# Antibody Fv design against a DUF1311 domain-containing protein

Target, a DUF1311 domain-containing protein from Undibacterium: MTALLTFISGAALAATSNADCSDRKNTIDITNCMMEKLDAKEVKLRKYLAAAQKQEKQTGGNDEELIETQKIWENYMRKHCGYLYSREPGSARYTESAECQLRLYDERIKEIWLAYLTYSDSTPPVLPDPKD

Starting Fv, numbered sequentially along each chain: VH: DVQLQESGPSLVKPSQTLSLTCSVTGDKIKNDDISWIRKFPGNRLEYMGFVDDDGEISYNPSLKSRISITRDTSKNQYYLDLNSVTTEDTATYYCANDDDDYWGQGTLVTVSA VL: DIVLTQSPATLSVTPGNSVSLSCRASQSRFNFYHWYQQKSHESPRLLIKYDPDDSSGIPSRFSGSGSGTDFTLSINSVETEDFGMYFCQQDRFFKVTFGGGTKLEIK

This is the structural model for those sequences.
Amino acid sequence: MTALLTFISGAALAATSNADCSDRKNTIDITNCMMEKLDAKEVKLRKYLAAAQKQEKQTGGNDEELIETQKIWENYMRKHCGYLYSREPGSARYTESAECQLRLYDERIKEIWLAYLTYSDSTPPVLPDPKD
Amino acid sequence: DVQLQESGPSLVKPSQTLSLTCSVTGDKIKNDDISWIRKFPGNRLEYMGFVDDDGEISYNPSLKSRISITRDTSKNQYYLDLNSVTTEDTATYYCANDDDDYWGQGTLVTVSA
Amino acid sequence: DIVLTQSPATLSVTPGNSVSLSCRASQSRFNFYHWYQQKSHESPRLLIKYDPDDSSGIPSRFSGSGSGTDFTLSINSVETEDFGMYFCQQDRFFKVTFGGGTKLEIK
């Protein structure tokens, strides 16, 4: 009797862009895909923000100003993407708002990286370029 | 305006299936999301699930495989089935539209031997 | 799962006074929060929608505020028709949760 062992690829765990979510056939599946991406971006934002706070402390900067800018950014996202949610009836409100949030997360993570986690010389960045 | 009304039995025995109907009427009937919500004795509300305008369904995970939500768009009727009920399922059951702007009047279902 | 904790469970007030009802989320996530009112012998009704685009017929004495995990329903100058149950609700992409409710009653 021969037992067959199967390998489970971890590639399916990678977060996909909102464009990749568009291959779903219905709004609920698209929304669930987008929710997973938003959760992943929240984790990534917290990682980059924590690294930026540490860098500010170590270089004599003011990490409390960084945290204040983050609060303002969060309020902006809530108001802007919240309006997109509220103006659309039905389940489309979730996809409209999620797309807005995905864009803003990517922009914010990149801004934090550029401002706090890179150097003006050839020193490698504190964290990788977030890319998207 | 849109009106929603729940109907079904007021008394169900334990282990049976609770079956409710939500009837939707009004001048501009649209295929909107219809949600099912219940209110327990003691005033706690629980969202049970919904069906959207494309017929897609989402359930509260706590109700898992006990719940079934379906619809008949030709009759503008939406159905809730809750299997294997216990006395803990005694509640007032509501249906509501996608914005929860309109709720039915609710129907009390008592689960008792 | 996000748990919404409302406090106080019961709030006694004399008509004419102002009150604030608290709703606290167990997690700090961007979700959509709503407030519902349920008077005795009535169905719940949407009172405050996350978007400021107000529902017709809602008196201006009601307002919602909050950020992070802490959300507040304010009632300026409570009227006798305001007594009843108040529920907060969060909506995270079809995953809807209600708070335990606050009963507003005459003092």
């Amino acid at each position: 009797m021969t037992a067959l062992l199967t390998f489970i690829s971890g590639a399916a765990l990678a977060a996909t862009s909102n464009a990749d979510c568009s291959d779903r056939k219905n709004t609920i599946d698209i929304t669930n895909c987008m929710m997973e991406k938003l959760d992943a971006k929240e984790v990534k934002l917290r990682k980059y923000l924590a690294a930026a706070q540490k860098q500010e402390k170590q270089t004599g900067g003011n990490d409390e100003e960084l945290i204040e800018t983050q609060k303002i950014w969060e309020n902006y996202m809530r108001k802007h993407c919240g309006y997109l949610y509220s103006r659309e009836p039905g389940s489309a409100r979730y996809t409209e708002s999620a797309e807005c949030q995905l864009r803003l997360y990517d922009e914010r993570i990149k801004e934090i990286w550029l401002a706090y986690l890179t150097y003006s010389d050839s020193t490698p960045p504190v964290l990788p370029d977030p890319k998207d | 305006d849109v009106q929603l009304q729940e109907s079904g039995p007021s008394l169900v025995k334990p282990s049976q299936t609770l079956s409710l109907t939500c009837s939707v009427t009004g001048d501009k009937i649209k295929n909107d999301d219809i949600s099912w919500i219940r209110k327990f004795p003691g005033n706690r509300l629980e969202y049970m699930g919904f069906v959207d305008d494309d017929g897609e369904i989402s359930y509260n995970p706590s109700l898992k495989s006990r719940i079934s939500i379906t619809r008949d768009t030709s009759k503008n009727q939406y159905y809730l089935d809750l299997n294997s009920v216990t006395t803990e399922d005694t509640a007032t059951y509501y249906c509501a539209n996608d914005d929860d702007d309109y709720w039915g009047q609710g129907t009390l279902v008592t689960v008792s031997a | 799962d996000i748990v919404l904790t409302q406090s106080p469970a019961t709030l006694s007030v004399t008509p004419g006074n102002s009150v604030s009802l608290s709703c606290r989320a167990s997690q700090s996530r961007f979700n959509f929060y709503h407030w519902y009112q349920q008077k005795s012998h009535e169905s719940p009704r949407l009172l405050i929608k996350y978007d400021p685009d107000d529902s017709s017929g809602i008196p201006s004495r009601f307002s919602g505020s909050g950020s992070g995990t802490d959300f507040t329903l304010s009632i300026n100058s409570v009227e006798t028709e305001d007594f009843g149950m108040y529920f907060c609700q969060q909506d995270r992409f079809f995953k809807v949760t209600f708070g335990g409710g606050t009963k507003l009653e005459i003092k």

All structures and outcomes here are computed predictions of the binding interface, not measurements.

## The CDR loops facing target D39, R78 and R93

Design 1 is heavy-chain D33->E / light-chain F30->K. The aspartate grazes target G90 and S91, and the phenylalanine rests against target M77, R78, C81 and Q101. The pair is predicted to bind more weakly and is dropped. Neither new side chain is placed reliably, so the cause is unclear.

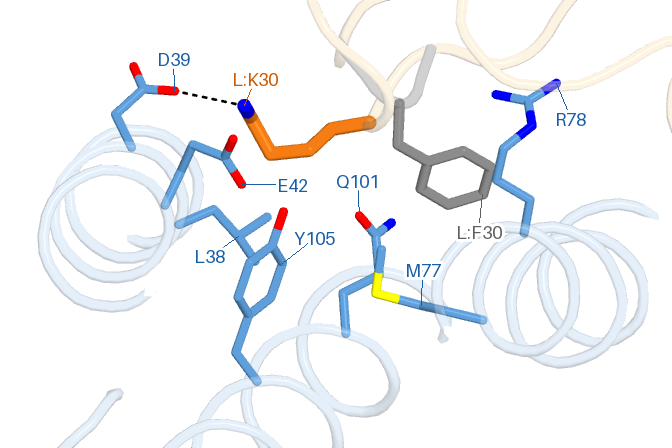
Light-chain F30->K, old side chain gray and new orange, with target residues including M77, R78 and Q101 in blue. Here and below, any dashes link polar atoms that lie close in one sampled model; the text goes by what most predictions agree on, which may be fewer bonds.

Design 2 is heavy-chain D54->L / light-chain Y50->Q. The aspartate brushes target T27, while the tyrosine hydrogen-bonds to the target R78 backbone and touches G82. These mutations are predicted to stabilize the complex, and this becomes the parent, the best design so far. Both new residues keep the old contacts, while light-chain F30 moves toward target L38 and D39. Neither mutation can be credited alone.

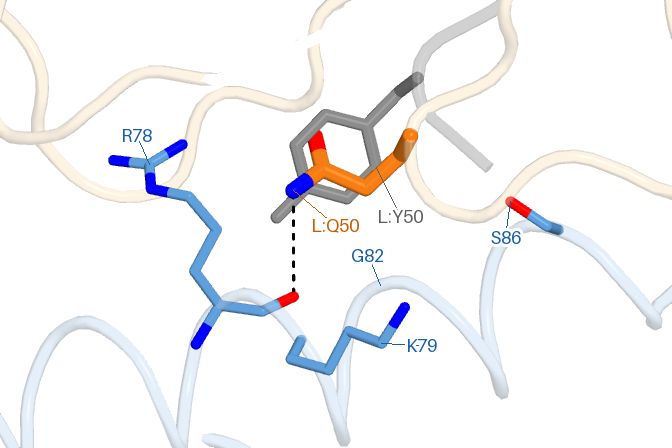
Light-chain Y50->Q beside target R78, K79, G82 and S86.

Design 3 is heavy-chain D98->Y / light-chain R29->L. The aspartate skims target G90 and R93; the arginine forms a salt bridge with target D39, touches E42 and sits near the like-charged R46. Predicted binding is about unchanged, so the parent stays. In a shifted pose, the tyrosine meets target R93 and the leucine has no lasting contact, so gains and losses may cancel.

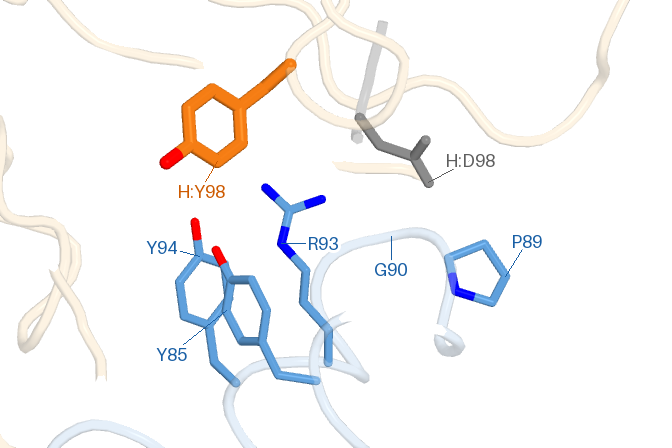
Heavy-chain D98->Y near target G90, R93 and Y94.

Design 4, heavy-chain D53->E, lengthens a residue with no consistent target contact. It is predicted to bind about as well as the parent and is not kept. The glutamate just reaches target G90 and S91, perhaps too lightly to matter.

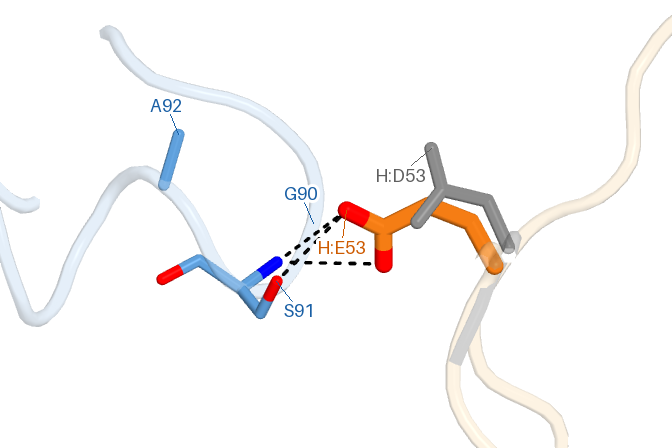
Heavy-chain D53->E with target G90, S91 and A92.

Design 5 is light-chain R92->I / F93->L. The arginine lies against target M35 and pairs with D39; the phenylalanine contacts target T31, M35, L38, Y94 and A98. Much weaker binding is predicted, and the parent stands. Neither replacement has a dependable modelled position, but losing a salt bridge and a broad aromatic surface together is a plausible cause.

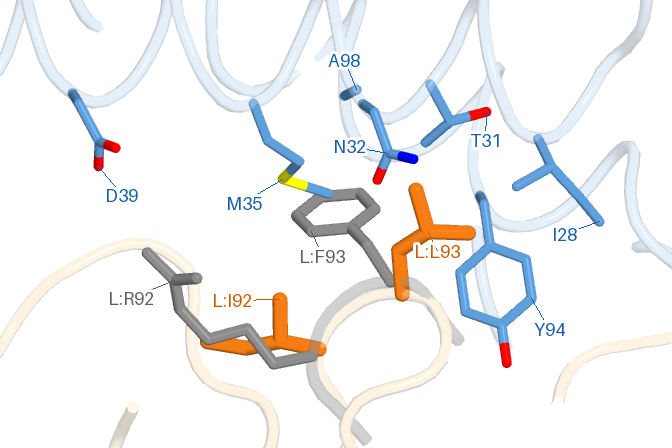
Light-chain R92->I / F93->L among target T31, M35, D39 and Y94.

Design 6 is heavy-chain D100->L / light-chain Q50->Y. The aspartate has no regular target partner, and the glutamine bonds to the target R78 backbone and touches G82. The combination is predicted to destabilize the complex and is discarded. The leucine gains nothing and the tyrosine keeps the backbone bond, but light-chain H34 loses its hydrogen bond and packing with target Y85, which may contribute.

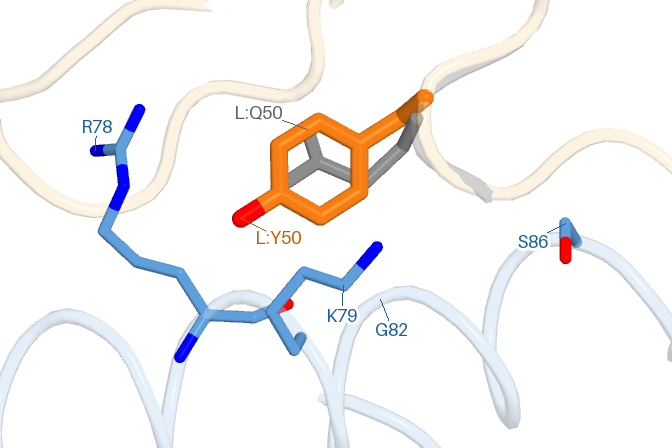
Light-chain Q50->Y beside target R78 and G82.

Design 7 is light-chain R29->V / F32->V. The arginine contacts target D39 and E42, and the phenylalanine covers target G82, Y85 and S97. This design is predicted to bind far more weakly and is set aside. Both valines are placed uncertainly. Since design 3 tolerates losing the arginine, the missing ring is the likelier cause, though it is never tested alone.

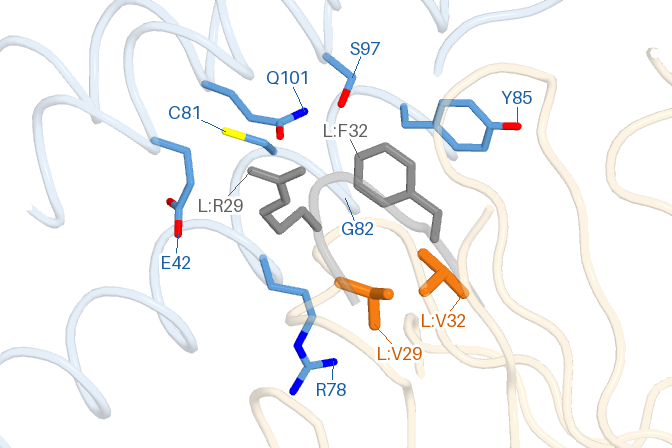
Light-chain R29->V / F32->V with target E42, G82, Y85 and S97.

## CDR-L1 and the heavy-chain contacts around target I28 and G90

Design 8, heavy-chain I57->L, alters a residue in slight contact with target I28. Predicted stability hardly moves, and the parent is retained. The leucine makes the same glancing contact, as expected of a similar side chain at the periphery.

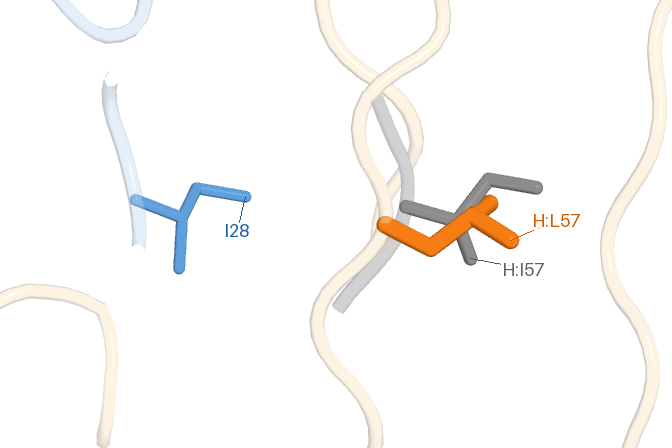
Heavy-chain I57->L next to target I28.

Design 9, light-chain F30->A, removes a ring that in the parent lies against target L38, D39 and Y105. It is predicted to bind more tightly and becomes the parent. The alanine has no persistent contact, but the Fv shifts: heavy-chain N31 bonds to the target G90 backbone and meets R93, and heavy-chain D99 bonds to target Y85. Less bulk apparently lets the heavy chain engage better.

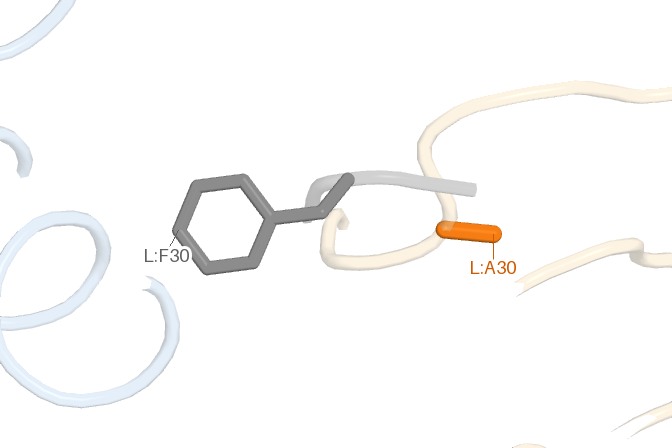
Light-chain F30->A, with the old binder overlaid on the new pose and no target residue near enough to draw.

Design 10, light-chain A30->D, puts a charge on that unengaged position. Predicted binding weakens, so alanine stays. The aspartate touches target L38, the pose moves, and heavy-chain N31 and D33 lose their hold on target R93. A carboxylate probably suits its greasy neighbour poorly.

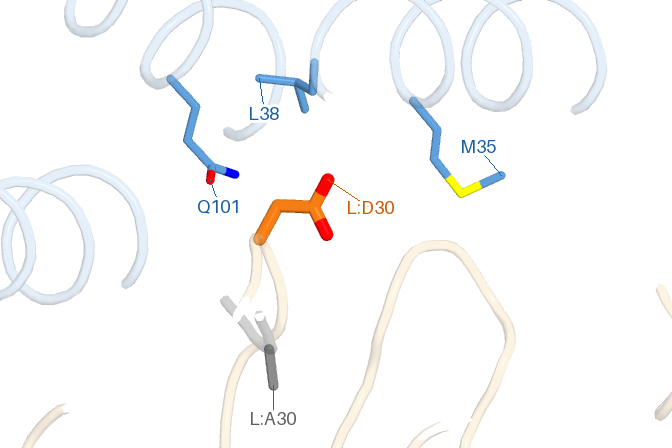
Light-chain A30->D near target M35, L38 and Q101, with the old binder overlaid on the new pose.

Design 11 is heavy-chain D33->Y / E56->Y. The aspartate now forms a salt bridge with target R93, and the glutamate contacts target N26, I28 and the T27 backbone. The mutations are predicted to destabilize the complex greatly and are dropped. In an altered pose, heavy-chain Y33 only grazes target R93 and Y94, and heavy-chain Y56 retains just target N26. Bulky neutral rings likely cannot replace the lost polar contacts.

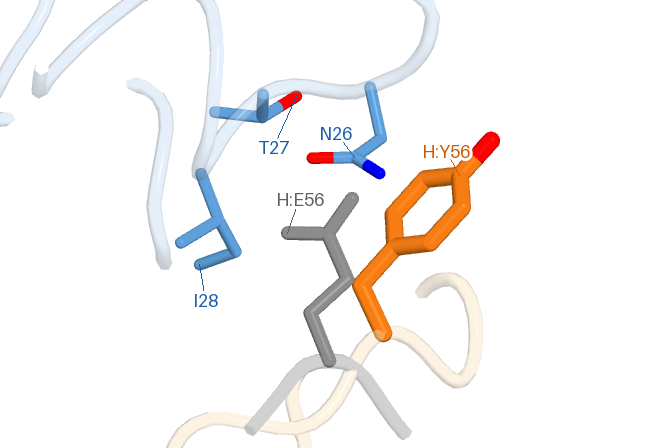
Heavy-chain E56->Y beside target N26, T27 and I28.

Design 12, light-chain N31->E, replaces a residue joined to target R78 by a backbone hydrogen bond. It is predicted to bind more weakly, leaving the parent in place. The glutamate only brushes that arginine despite their opposite charges. The pose shifts and heavy-chain bonds to target G90 and Y85 disappear, a likely source of the loss.

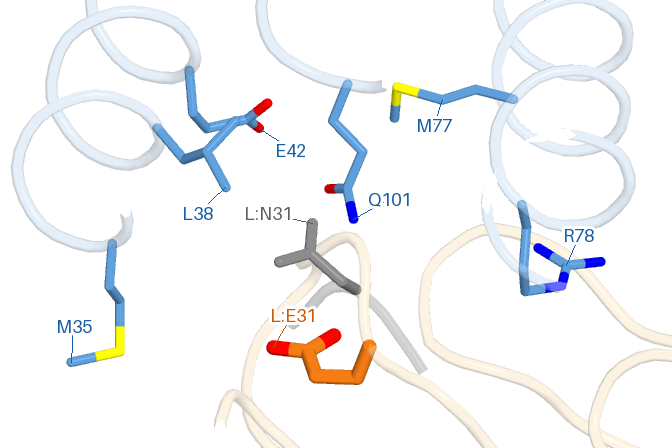
Light-chain N31->E with target L38, E42, M77 and R78.

## CDR-H2 and the light-chain contacts along the target helices

Design 13 repeats heavy-chain D53->E, now with the aspartate lightly touching target G90 and S91. Tighter binding is predicted, and the mutation is carried forward. The glutamate settles against both and hydrogen-bonds to the target S91 backbone. The same mutation is neutral in design 4, so the pose adopted in design 9 probably brings this site within reach of one extra methylene.

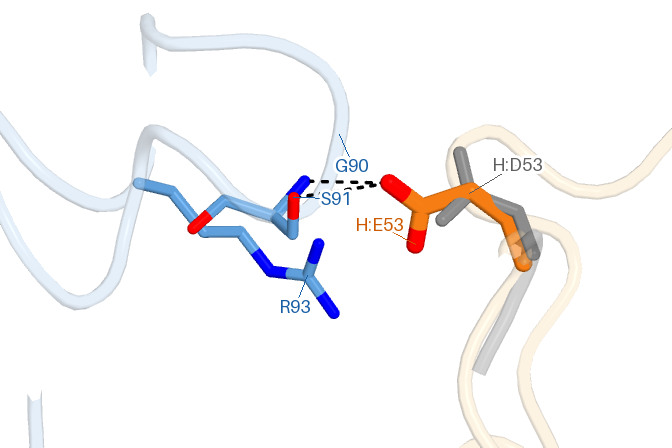
Heavy-chain D53->E with target G90, S91 and R93.

Design 14 is light-chain Q50->Y / F93->L. The glutamine leans on target R78, and the phenylalanine spans target T31, M35, Y85, Y94 and S97. The pair is predicted to destabilize the complex and is not kept. The tyrosine touches target G82 instead, and the leucine holds only target T31 and Y85. Leucine seems too small for this surface, although the tyrosine may share the blame.

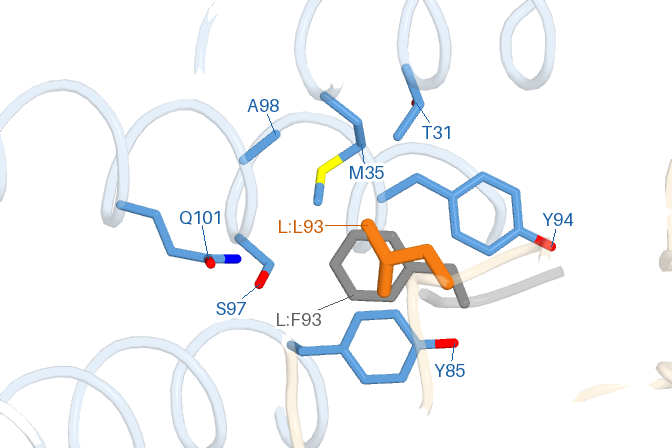
Light-chain F93->L among target T31, M35, Y85, Y94 and S97.

Design 15 is heavy-chain E56->D / light-chain D91->I. The glutamate touches target N26 and I28 and hydrogen-bonds to T27; the light-chain aspartate has no steady partner on the target. This design is predicted to bind more tightly and takes over as parent. The new aspartate keeps only target N26, and the isoleucine makes no stable contact, so direct contacts do not explain the gain. A shift that brings heavy-chain F50 onto target I28, light-chain F32 onto target Y85 and light-chain F93 onto target L38 may be responsible.

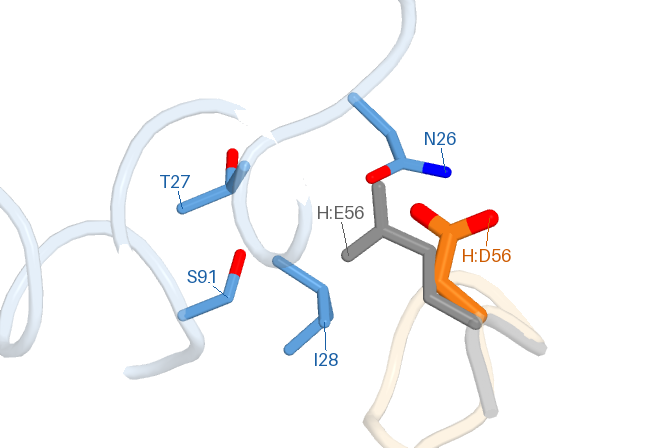
Heavy-chain E56->D beside target N26, T27 and I28.

Design 16 is heavy-chain I57->A / light-chain R29->K. The isoleucine skims target I28, and the arginine pairs with target D39. The mutations are predicted to stabilize the complex, and both are kept. The lysine preserves the salt bridge, the alanine still skims target I28, and heavy-chain S58 now rests against that residue. A smaller neighbour may let the serine approach, but the two mutations are not separated.

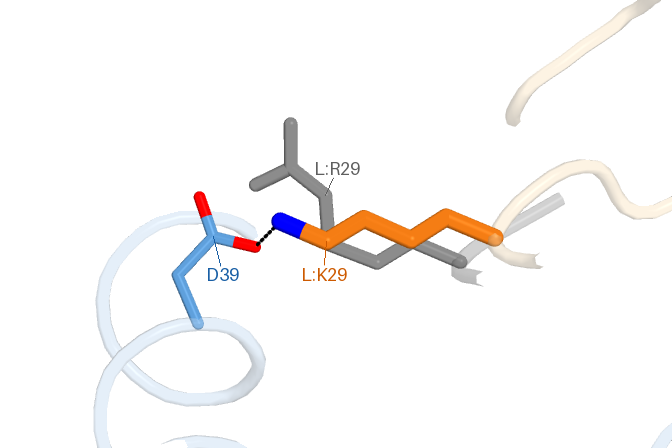
Light-chain R29->K with target D39.

## The whole interface

Design 16 is the best overall, predicted to bind far more tightly than the start, with a confidently modelled interface. It carries heavy-chain D53->E / D54->L / E56->D / I57->A and light-chain R29->K / F30->A / Y50->Q / D91->I.

Its sequence: VH: DVQLQESGPSLVKPSQTLSLTCSVTGDKIKNDDISWIRKFPGNRLEYMGFVDELGDASYNPSLKSRISITRDTSKNQYYLDLNSVTTEDTATYYCANDDDDYWGQGTLVTVSA VL: DIVLTQSPATLSVTPGNSVSLSCRASQSKANFYHWYQQKSHESPRLLIKQDPDDSSGIPSRFSGSGSGTDFTLSINSVETEDFGMYFCQQIRFFKVTFGGGTKLEIK

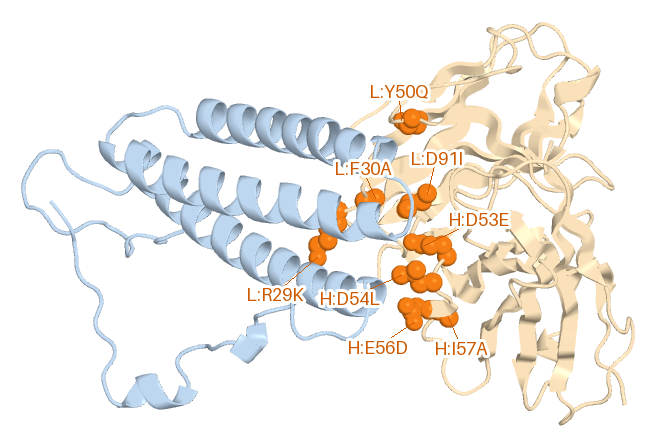
The final complex, target pale blue and binder pale orange, with side chains that differ from the start as orange spheres.

The predictions favor an aromatic core: light-chain F93 and F94 across target T31, M35 and Y94, light-chain F32 on target G82 and Y85, and heavy-chain F50 on target I28. Complementary charges surround it, with light-chain K29 and R92 at target D39, light-chain D51 at target R78, and heavy-chain D33 at target R93. Polar heavy-chain N31 and E53 reach the target backbone at G90 and S91.

They also favor a small, neutral residue at light-chain 30 and, tentatively, glutamine over tyrosine at light-chain 50. They disfavor acids at light-chain 30 and 31 and, on the evidence of paired mutations, smaller aliphatic replacements for light-chain F32 and F93 or tyrosines at heavy-chain 33 and 56.